# Mutations at the interface of a minibinder and an SMI1/KNR4 family protein

The target was an SMI1/KNR4 family protein from Nocardia.

Target sequence: MSRESADARQDELFRLIWDAMVEAAPPDWLRLDLMYMSVGDATELTLWGAWHEPELRSLDVPEPVELALQELRSTMYKPGEGTWFAARFYLTAPRQEFVIFDFDNDPAFENPIDPSEWRRDIALYPRDPQFVQKWLRELLT

Starting binder sequence: DRLLRFISWFSDFVGADYGFDVEKAEELVKNGKFEKAKKLMKDFVKENNNSKELLERIEKIFSSQ

Computed backbone of the complex, before any changes:
């Protein structure tokens, strides 16, 4: 896939994720917060919303969102530098979009994952030694 | 650290409109004062939105220590 086609696909995936978050939310939300972590086959994904009076609750995440996040991870791989382990998609009303990707820090899974997941992930998305932090090197050995 | 990551999220999402003392919560966790940190966060929830779902999540997150 050419770089121009990959960039266009990334834009489609971003739009899909943002749009699906809004569609999943009951009307009149103030903030929507999607958190995603992925290492090997292990994932954690949450979506929270906030409303007036004040009301906060978790929302079911539509299946296409996780599929889009999985693909986005692969398209954002930088040879020798890896891909991100965690992403946060944050919306504030009416539609201010803010996203952060974390390439470098332990995503800190709520449910501990098998070290083999880390080895599998690094085999799929290799990193040069300068991009392997000490905490990550210890997990891989 | 999963507790520090949760506290950061909590501050940004739950506490944004109501002045949650994120630095105090982080200090308590860094010093191993987990029950005090949990109470601080649960008291904040009870005072501001009383979300049962969020109270249960706080309890679960701290119990995995």
């Amino acid at each position: 896939m050419s770089r121009e086609s990959a960039d266009a696909r990334q834009d489609e995936l971003f739009r899909l994720i943002w749009d699906a978050m809004v569609e999943a939310a009951p009307p009149d939300w103030l903030r929507l917060d999607l958190m995603y972590m992925s290492v090997g086959d292990a994932t954690e994904l949450t979506l929270w919303g906030a409303w007036h009076e004040p009301e906060l609750r978790s929302l079911d995440v539509p299946e296409p969102v996780e599929l889009a996040l999985q693909e986005l991870r692969s398209t954002m791989y930088k040879p020798g530098e890896g891909t991100w382990f965690a992403a946060r998609f944050y919306l504030t009303a009416p539609r201010q979009e803010f996203v952060i990707f974390d390439f470098d820090n332990d995503p800190a899974f709520e449910n501990p994952i098998d070290p083999s997941e880390w080895r599998r992930d690094i085999a799929l998305y290799p990193r040069d030694p300068q991009f392997v932090q000490k905490w990550l090197r210890e997990l891989l050995t | 650290d999963r507790l520090l990551r949760f506290i950061s999220w909590f501050s940004d999402f739950v506490g944004a409109d109501y002045g949650f003392d994120v630095e105090k919560a982080e200090e308590l966790v860094k010093n191993g004062k987990f029950e005090k940190a949990k109470k601080l966060m649960k008291d904040f929830v009870k005072e501001n939105n009383n979300s049962k779902e969020l109270l249960e999540r706080i309890e679960k997150i701290f119990s995995s220590q």

All structures and binding outcomes described here were predicted by computer, not measured.

## 1. D12S and R57E

The first mutant, D12S with R57E, ranked lower than the starting design. Binder Asp12 and Arg57 had formed salt bridges with target Arg88 and Glu110, respectively. No reliable complex was predicted, plausibly because serine removed one complementary charge and glutamate reversed the other.

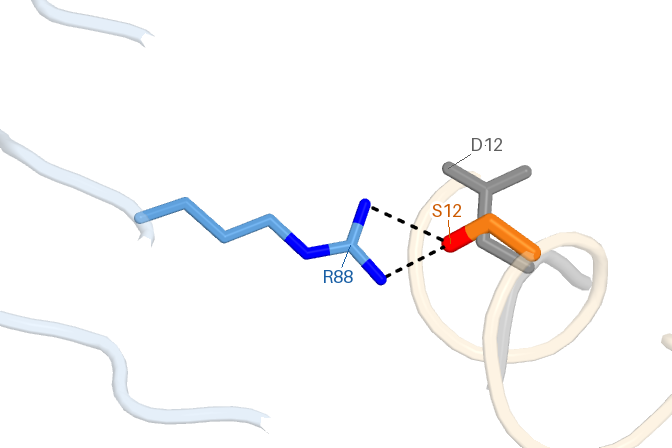
D12S beside target Arg88, with the old side chain gray, the new one orange and the target blue. These views use one predicted model apiece and draw its polar contacts as dashes; only those that persist from model to model count as bonds in the text.

## 2. R2K and E53D

R2K with E53D ranked higher and became the current lead. Lys2 kept the arginine's contacts with target Ala108 and Glu110 and added a hydrogen bond to the Glu110 backbone. Asp53 lost the hydrogen bond to the target's Ser58 side chain, kept the one to its backbone and gained contact with target Arg57. The shorter acid may have allowed a closer fit, though neither mutation was tested alone.

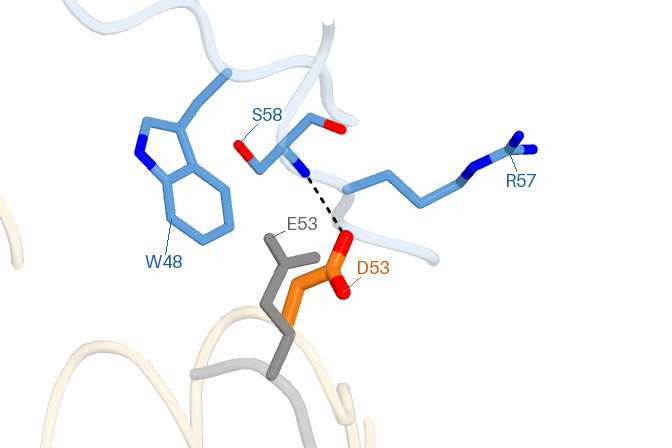
E53D with target Trp48, Arg57 and Ser58.

## 3. F13Q and R57Y

Combining F13Q and R57Y gave a far poorer predicted binder. Phe13 had rested against a target patch including Trp48, Leu56 and Tyr90, while binder Arg57 had paired with target Glu110. The mutant could not be placed with confidence. Polar glutamine probably suited that patch poorly, and tyrosine could not supply a salt bridge.

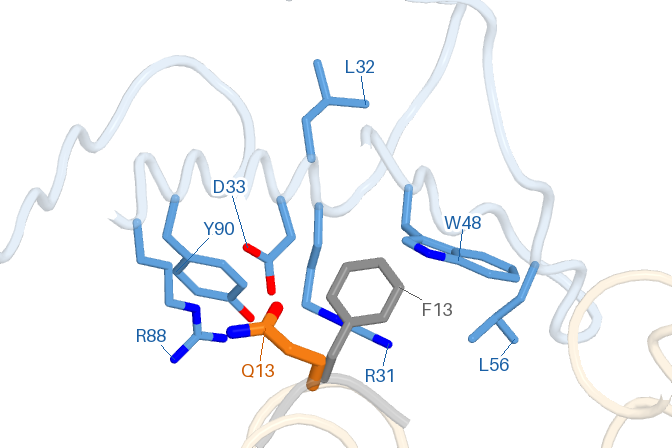
F13Q laid onto the earlier pose, with target Arg31, Trp48, Leu56 and Tyr90.

## 4. V14I and L54I

V14I and L54I together were predicted to weaken binding. Ile14 reached beyond target Leu56 to Ala50 and Pro54, and Ile54 added target Leu56 to the existing Trp48 contact. Binder Arg5, however, lost its hydrogen bonds to the backbone of target Asp106 and Pro107, which may have outweighed the extra packing.

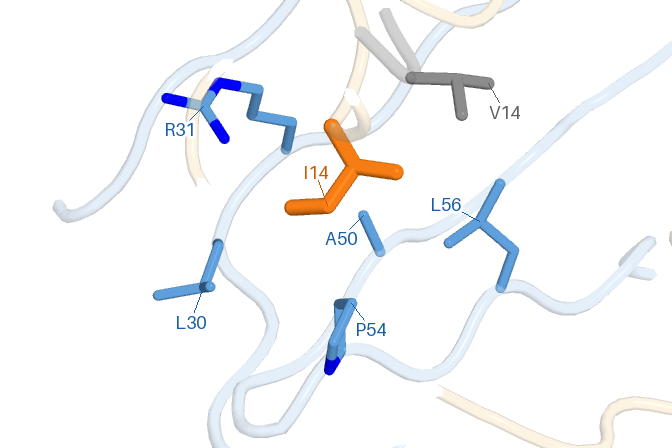
V14I with target Ala50, Pro54 and Leu56.

## 5. K2E and R5N

The mutant carrying K2E and R5N ranked far worse. In the current lead, Lys2 and Arg5 hydrogen-bonded to the backbone of a target loop, and Arg5 formed a salt bridge with target Asp102. No dependable pose emerged. Removing positive charge and adding an acid probably opposed this acidic surface.

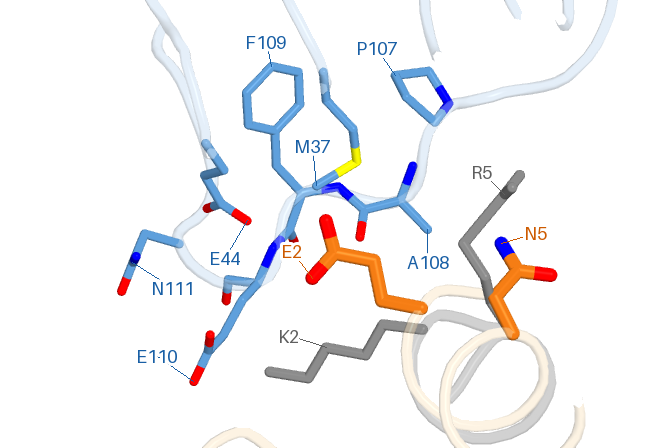
R5N and K2E laid onto the earlier pose, with target Met37, Pro107, Ala108 and Glu110.

## 6. L54Y and K60N

Predicted binding weakened greatly with L54Y and K60N. Binder Leu54 had lain against target Trp48, whereas Lys60 had only grazed target Glu110. A bulky tyrosine may have crowded the tryptophan, but the modelled complex was too uncertain to show this.

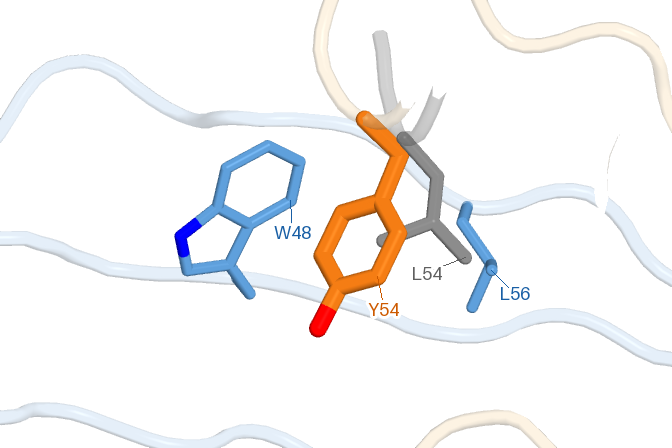
L54Y with target Trp48 and Leu56.

## 7. S51A and I61R

S51A paired with I61R ranked far below the current lead. Binder Ser51 had hydrogen-bonded to the backbone of target Leu56, and Ile61 had made slight contact with target Glu110. Losing the serine hydroxyl may have mattered. Arginine might in principle have paired with Glu110, but no credible pose supported that idea.

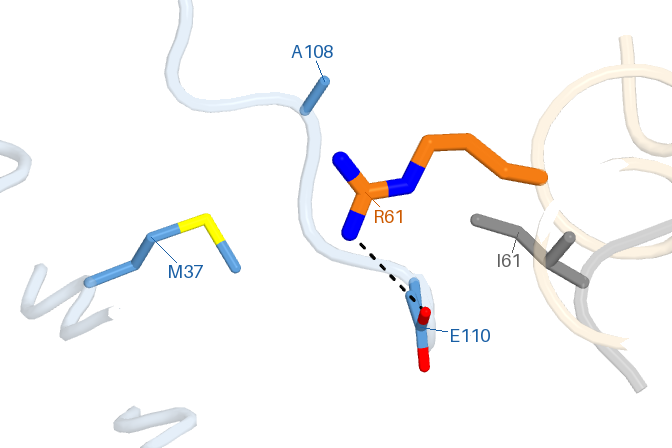
I61R with target Met37, Ala108 and Glu110.

## 8. W9F and D53E

W9F with D53E was a much poorer predicted binder. Trp9 had hydrogen-bonded to target Asp33 and leaned on target Met35 and Trp48. Phe9, lacking the indole NH, touched Asp33 and Trp48 but lost the hydrogen bond and the Met35 contact. Binder Glu53 resumed its starting contacts, so the loss of tryptophan was a plausible, though unproven, main cause.

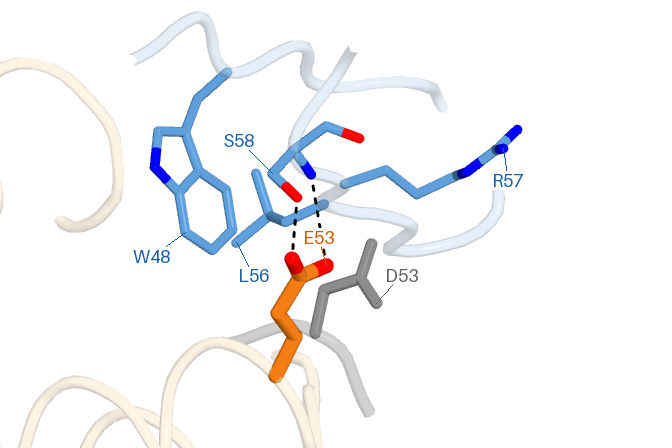
D53E with target Trp48, Leu56, Arg57 and Ser58.

## 9. K2L and R5F

With K2L and R5F, the design ranked far lower. Neither hydrophobic side chain could replace the hydrogen bonds from Lys2 and Arg5 to the target loop, or the salt bridge to target Asp102. The binder's placement became uncertain, suggesting that nonpolar bulk was a poor substitute here.

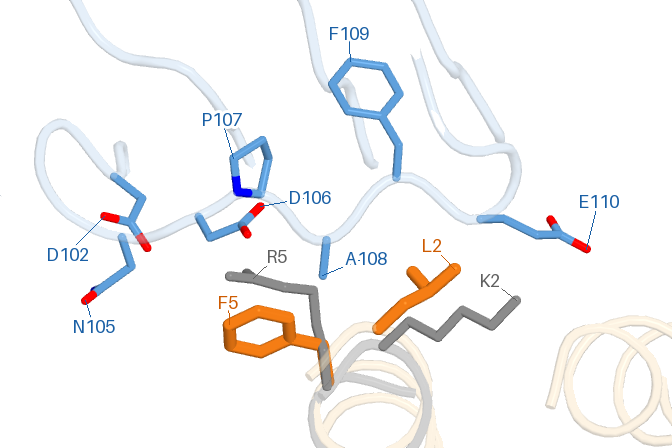
R5F and K2L laid onto the earlier pose, with target Asp102, Asp106, Pro107 and Glu110.

## 10. D12L and R57G

D12L and R57G were predicted to weaken binding sharply. As in the first mutant, the charges that had paired with target Arg88 and Glu110 were gone, and no reliable complex emerged. Glycine also left no side chain to meet target Trp48 and may have destabilized the binder's fourth helix.

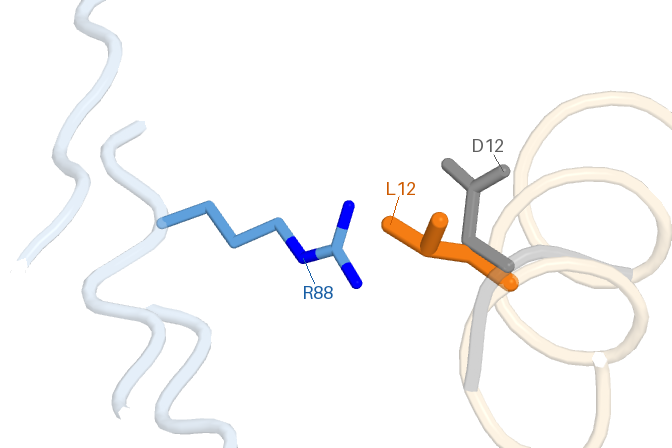
D12L laid onto the earlier pose, with target Arg88.

## 11. K2S and L54M

K2S with L54M ranked better and took over as the current lead. Ser2 kept only the contact with target Ala108, so the lysine's hydrogen bond appeared dispensable. Met54 stayed against target Trp48 and also reached Leu56. Its flexible, unbranched chain may have fitted where isoleucine and tyrosine did less well, although Ser2 could also have contributed.

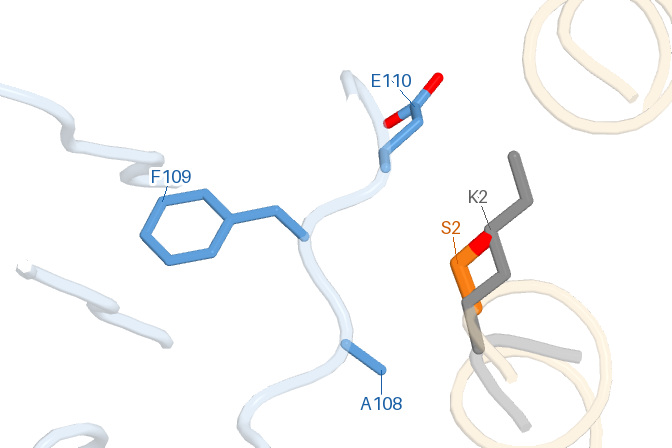
K2S with target Ala108, Phe109 and Glu110.

## 12. R5Y and I61L

The R5Y and I61L mutant ranked lower. Tyr5 lay against target Ala108 and gave up the arginine's packing and backbone hydrogen bond at target Pro107. Leu61 touched target Glu110 as isoleucine had, while binder Met54 lost target Leu56. These changes pointed tentatively toward position 5.

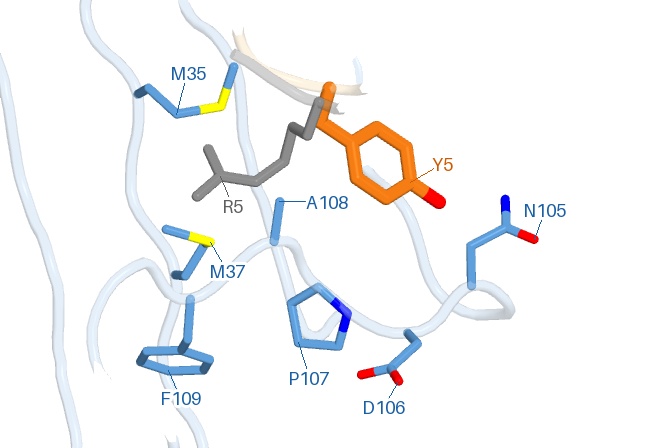
R5Y with target Met37, Asp106, Pro107 and Ala108.

## 13. R5A and F13M

R5A together with F13M ranked far worse. Ala5 made no lasting contact with the target, and Met13 kept much of the phenylalanine's site but not target Tyr90. The binder shifted, and its Asn49 and Ser51 no longer packed against target Leu56. Weaker anchoring of the first helix may thus have disturbed a separate part of the interface.

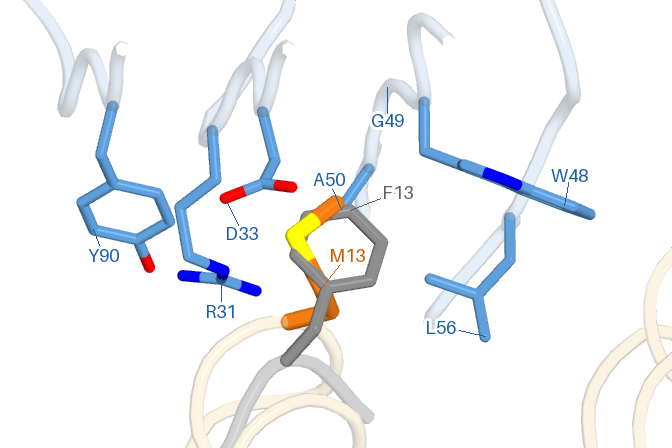
F13M with target Arg31, Asp33, Trp48 and Tyr90.

## 14. S2K and D53E

Introducing S2K and D53E produced a poorer predicted binder. Lys2 merely brushed target Ala108 and Phe109. Binder Glu53 regained the hydrogen bond to the target's Ser58 side chain but lost target Arg57, and binder Lys60 formed a salt bridge with target Glu110. The added polar contacts did not explain the decline, which was consistent with a preference for aspartate at position 53.

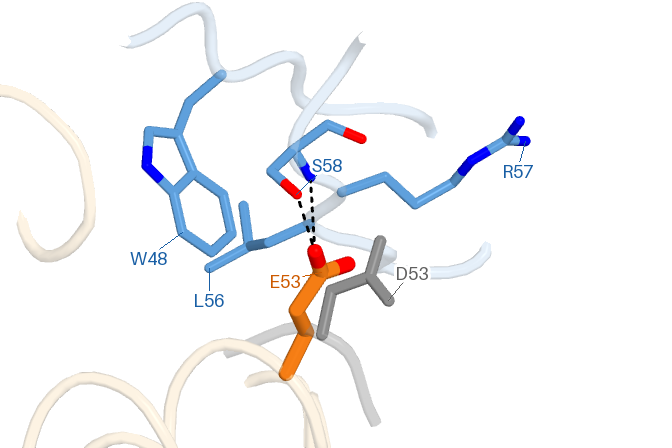
D53E beside target Trp48, Leu56, Arg57 and Ser58.

## 15. F13L and K60E

F13L with K60E ranked about the same, and the current lead was retained. Leu13 kept the backbone hydrogen bond to target Arg31 and the packing with Trp48 and Gly49, exchanging Asp33 and Tyr90 for Ala50 and Leu56. Binder Glu60 sat near the like charge of target Glu110. Both mutations seemed tolerable, unless their effects cancelled.

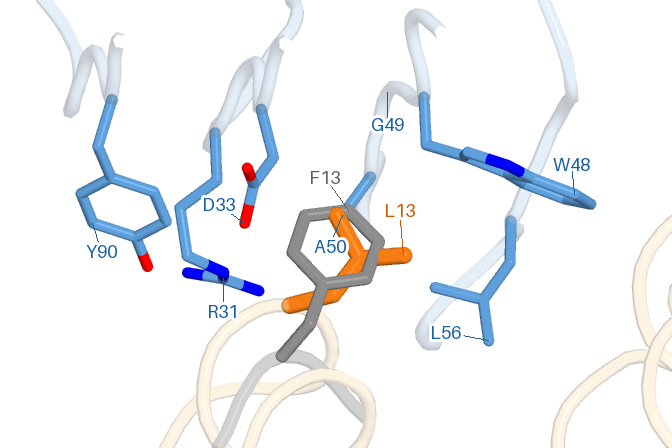
F13L with target Arg31, Trp48, Ala50, Leu56 and Tyr90.

## 16. V14L and S51I

The ranking fell steeply with V14L and S51I. Binder Val14 and Ser51 had both touched target Leu56, with Ser51 also hydrogen-bonding to its backbone. The mutant had no well-defined pose. Crowding was possible, as was a cost of losing the hydroxyl, which S51A had also removed.

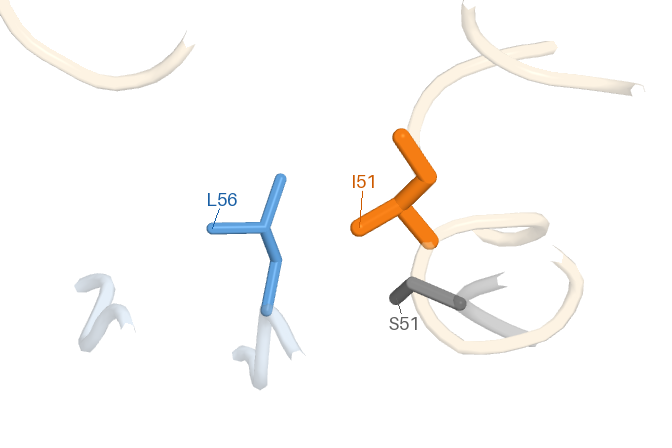
S51I with target Leu56.

## 17. D17Q and N49Y

D17Q and N49Y were predicted to strengthen binding and were kept. Asp17 had made no persistent contact in the current lead, and Gln17 only skimmed target Arg31. Tyr49 preserved the asparagine's packing against target Pro54 and Leu56 and added a hydrogen bond to Arg31, while binder Asn50 gained a backbone-to-backbone hydrogen bond with Pro54. Tyrosine, offering both a ring and a distant hydroxyl, seemed the likelier contributor but was not tested alone.

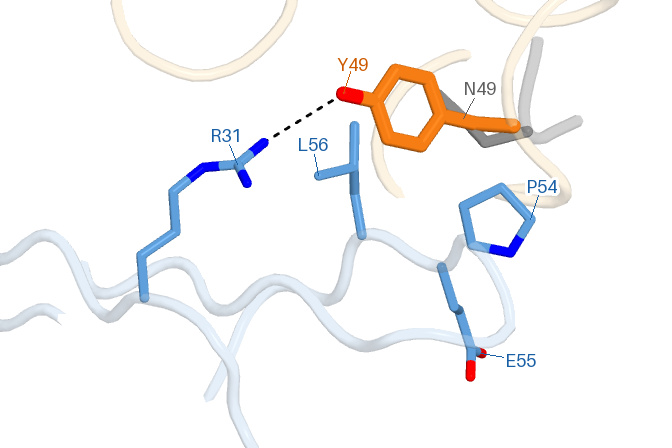
N49Y with target Arg31, Pro54, Glu55 and Leu56.

## The final design and the target's preferences

The seventeenth mutant was the best overall and ranked far above the start, from which it differed by R2S, D17Q, N49Y, E53D and L54M.

Final binder sequence: DSLLRFISWFSDFVGAQYGFDVEKAEELVKNGKFEKAKKLMKDFVKENYNSKDMLERIEKIFSSQ

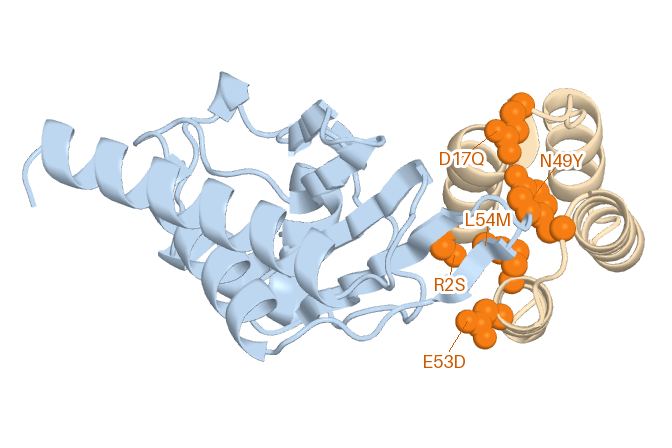
The final complex, with the target pale blue, the binder pale orange and the side chains that differ from the start as orange spheres.

Because mutations came in pairs, preferences at single positions remained inferences. Against the target's strands, the predictions favored a hydrophobic core around Trp48. The binder supplied Trp9, which also hydrogen-bonded to target Asp33, along with phenylalanine or perhaps leucine at position 13 and methionine at 54. Around target Leu56, the favored binder residues were compact Val14, hydrogen-bonding Ser51 and aromatic Tyr49.

At the edges, the predictions favored binder Arg5 against the backbone of target Pro107, Asp12 opposite target Arg88, Arg57 opposite target Glu110, and Asp53 beside target Ser58. A small serine sufficed at position 2. They disfavored mutants that removed the charges at binder positions 5, 12 or 57, replaced Trp9 or Ser51, enlarged Val14, or placed glutamine or methionine at 13 or tyrosine at 54.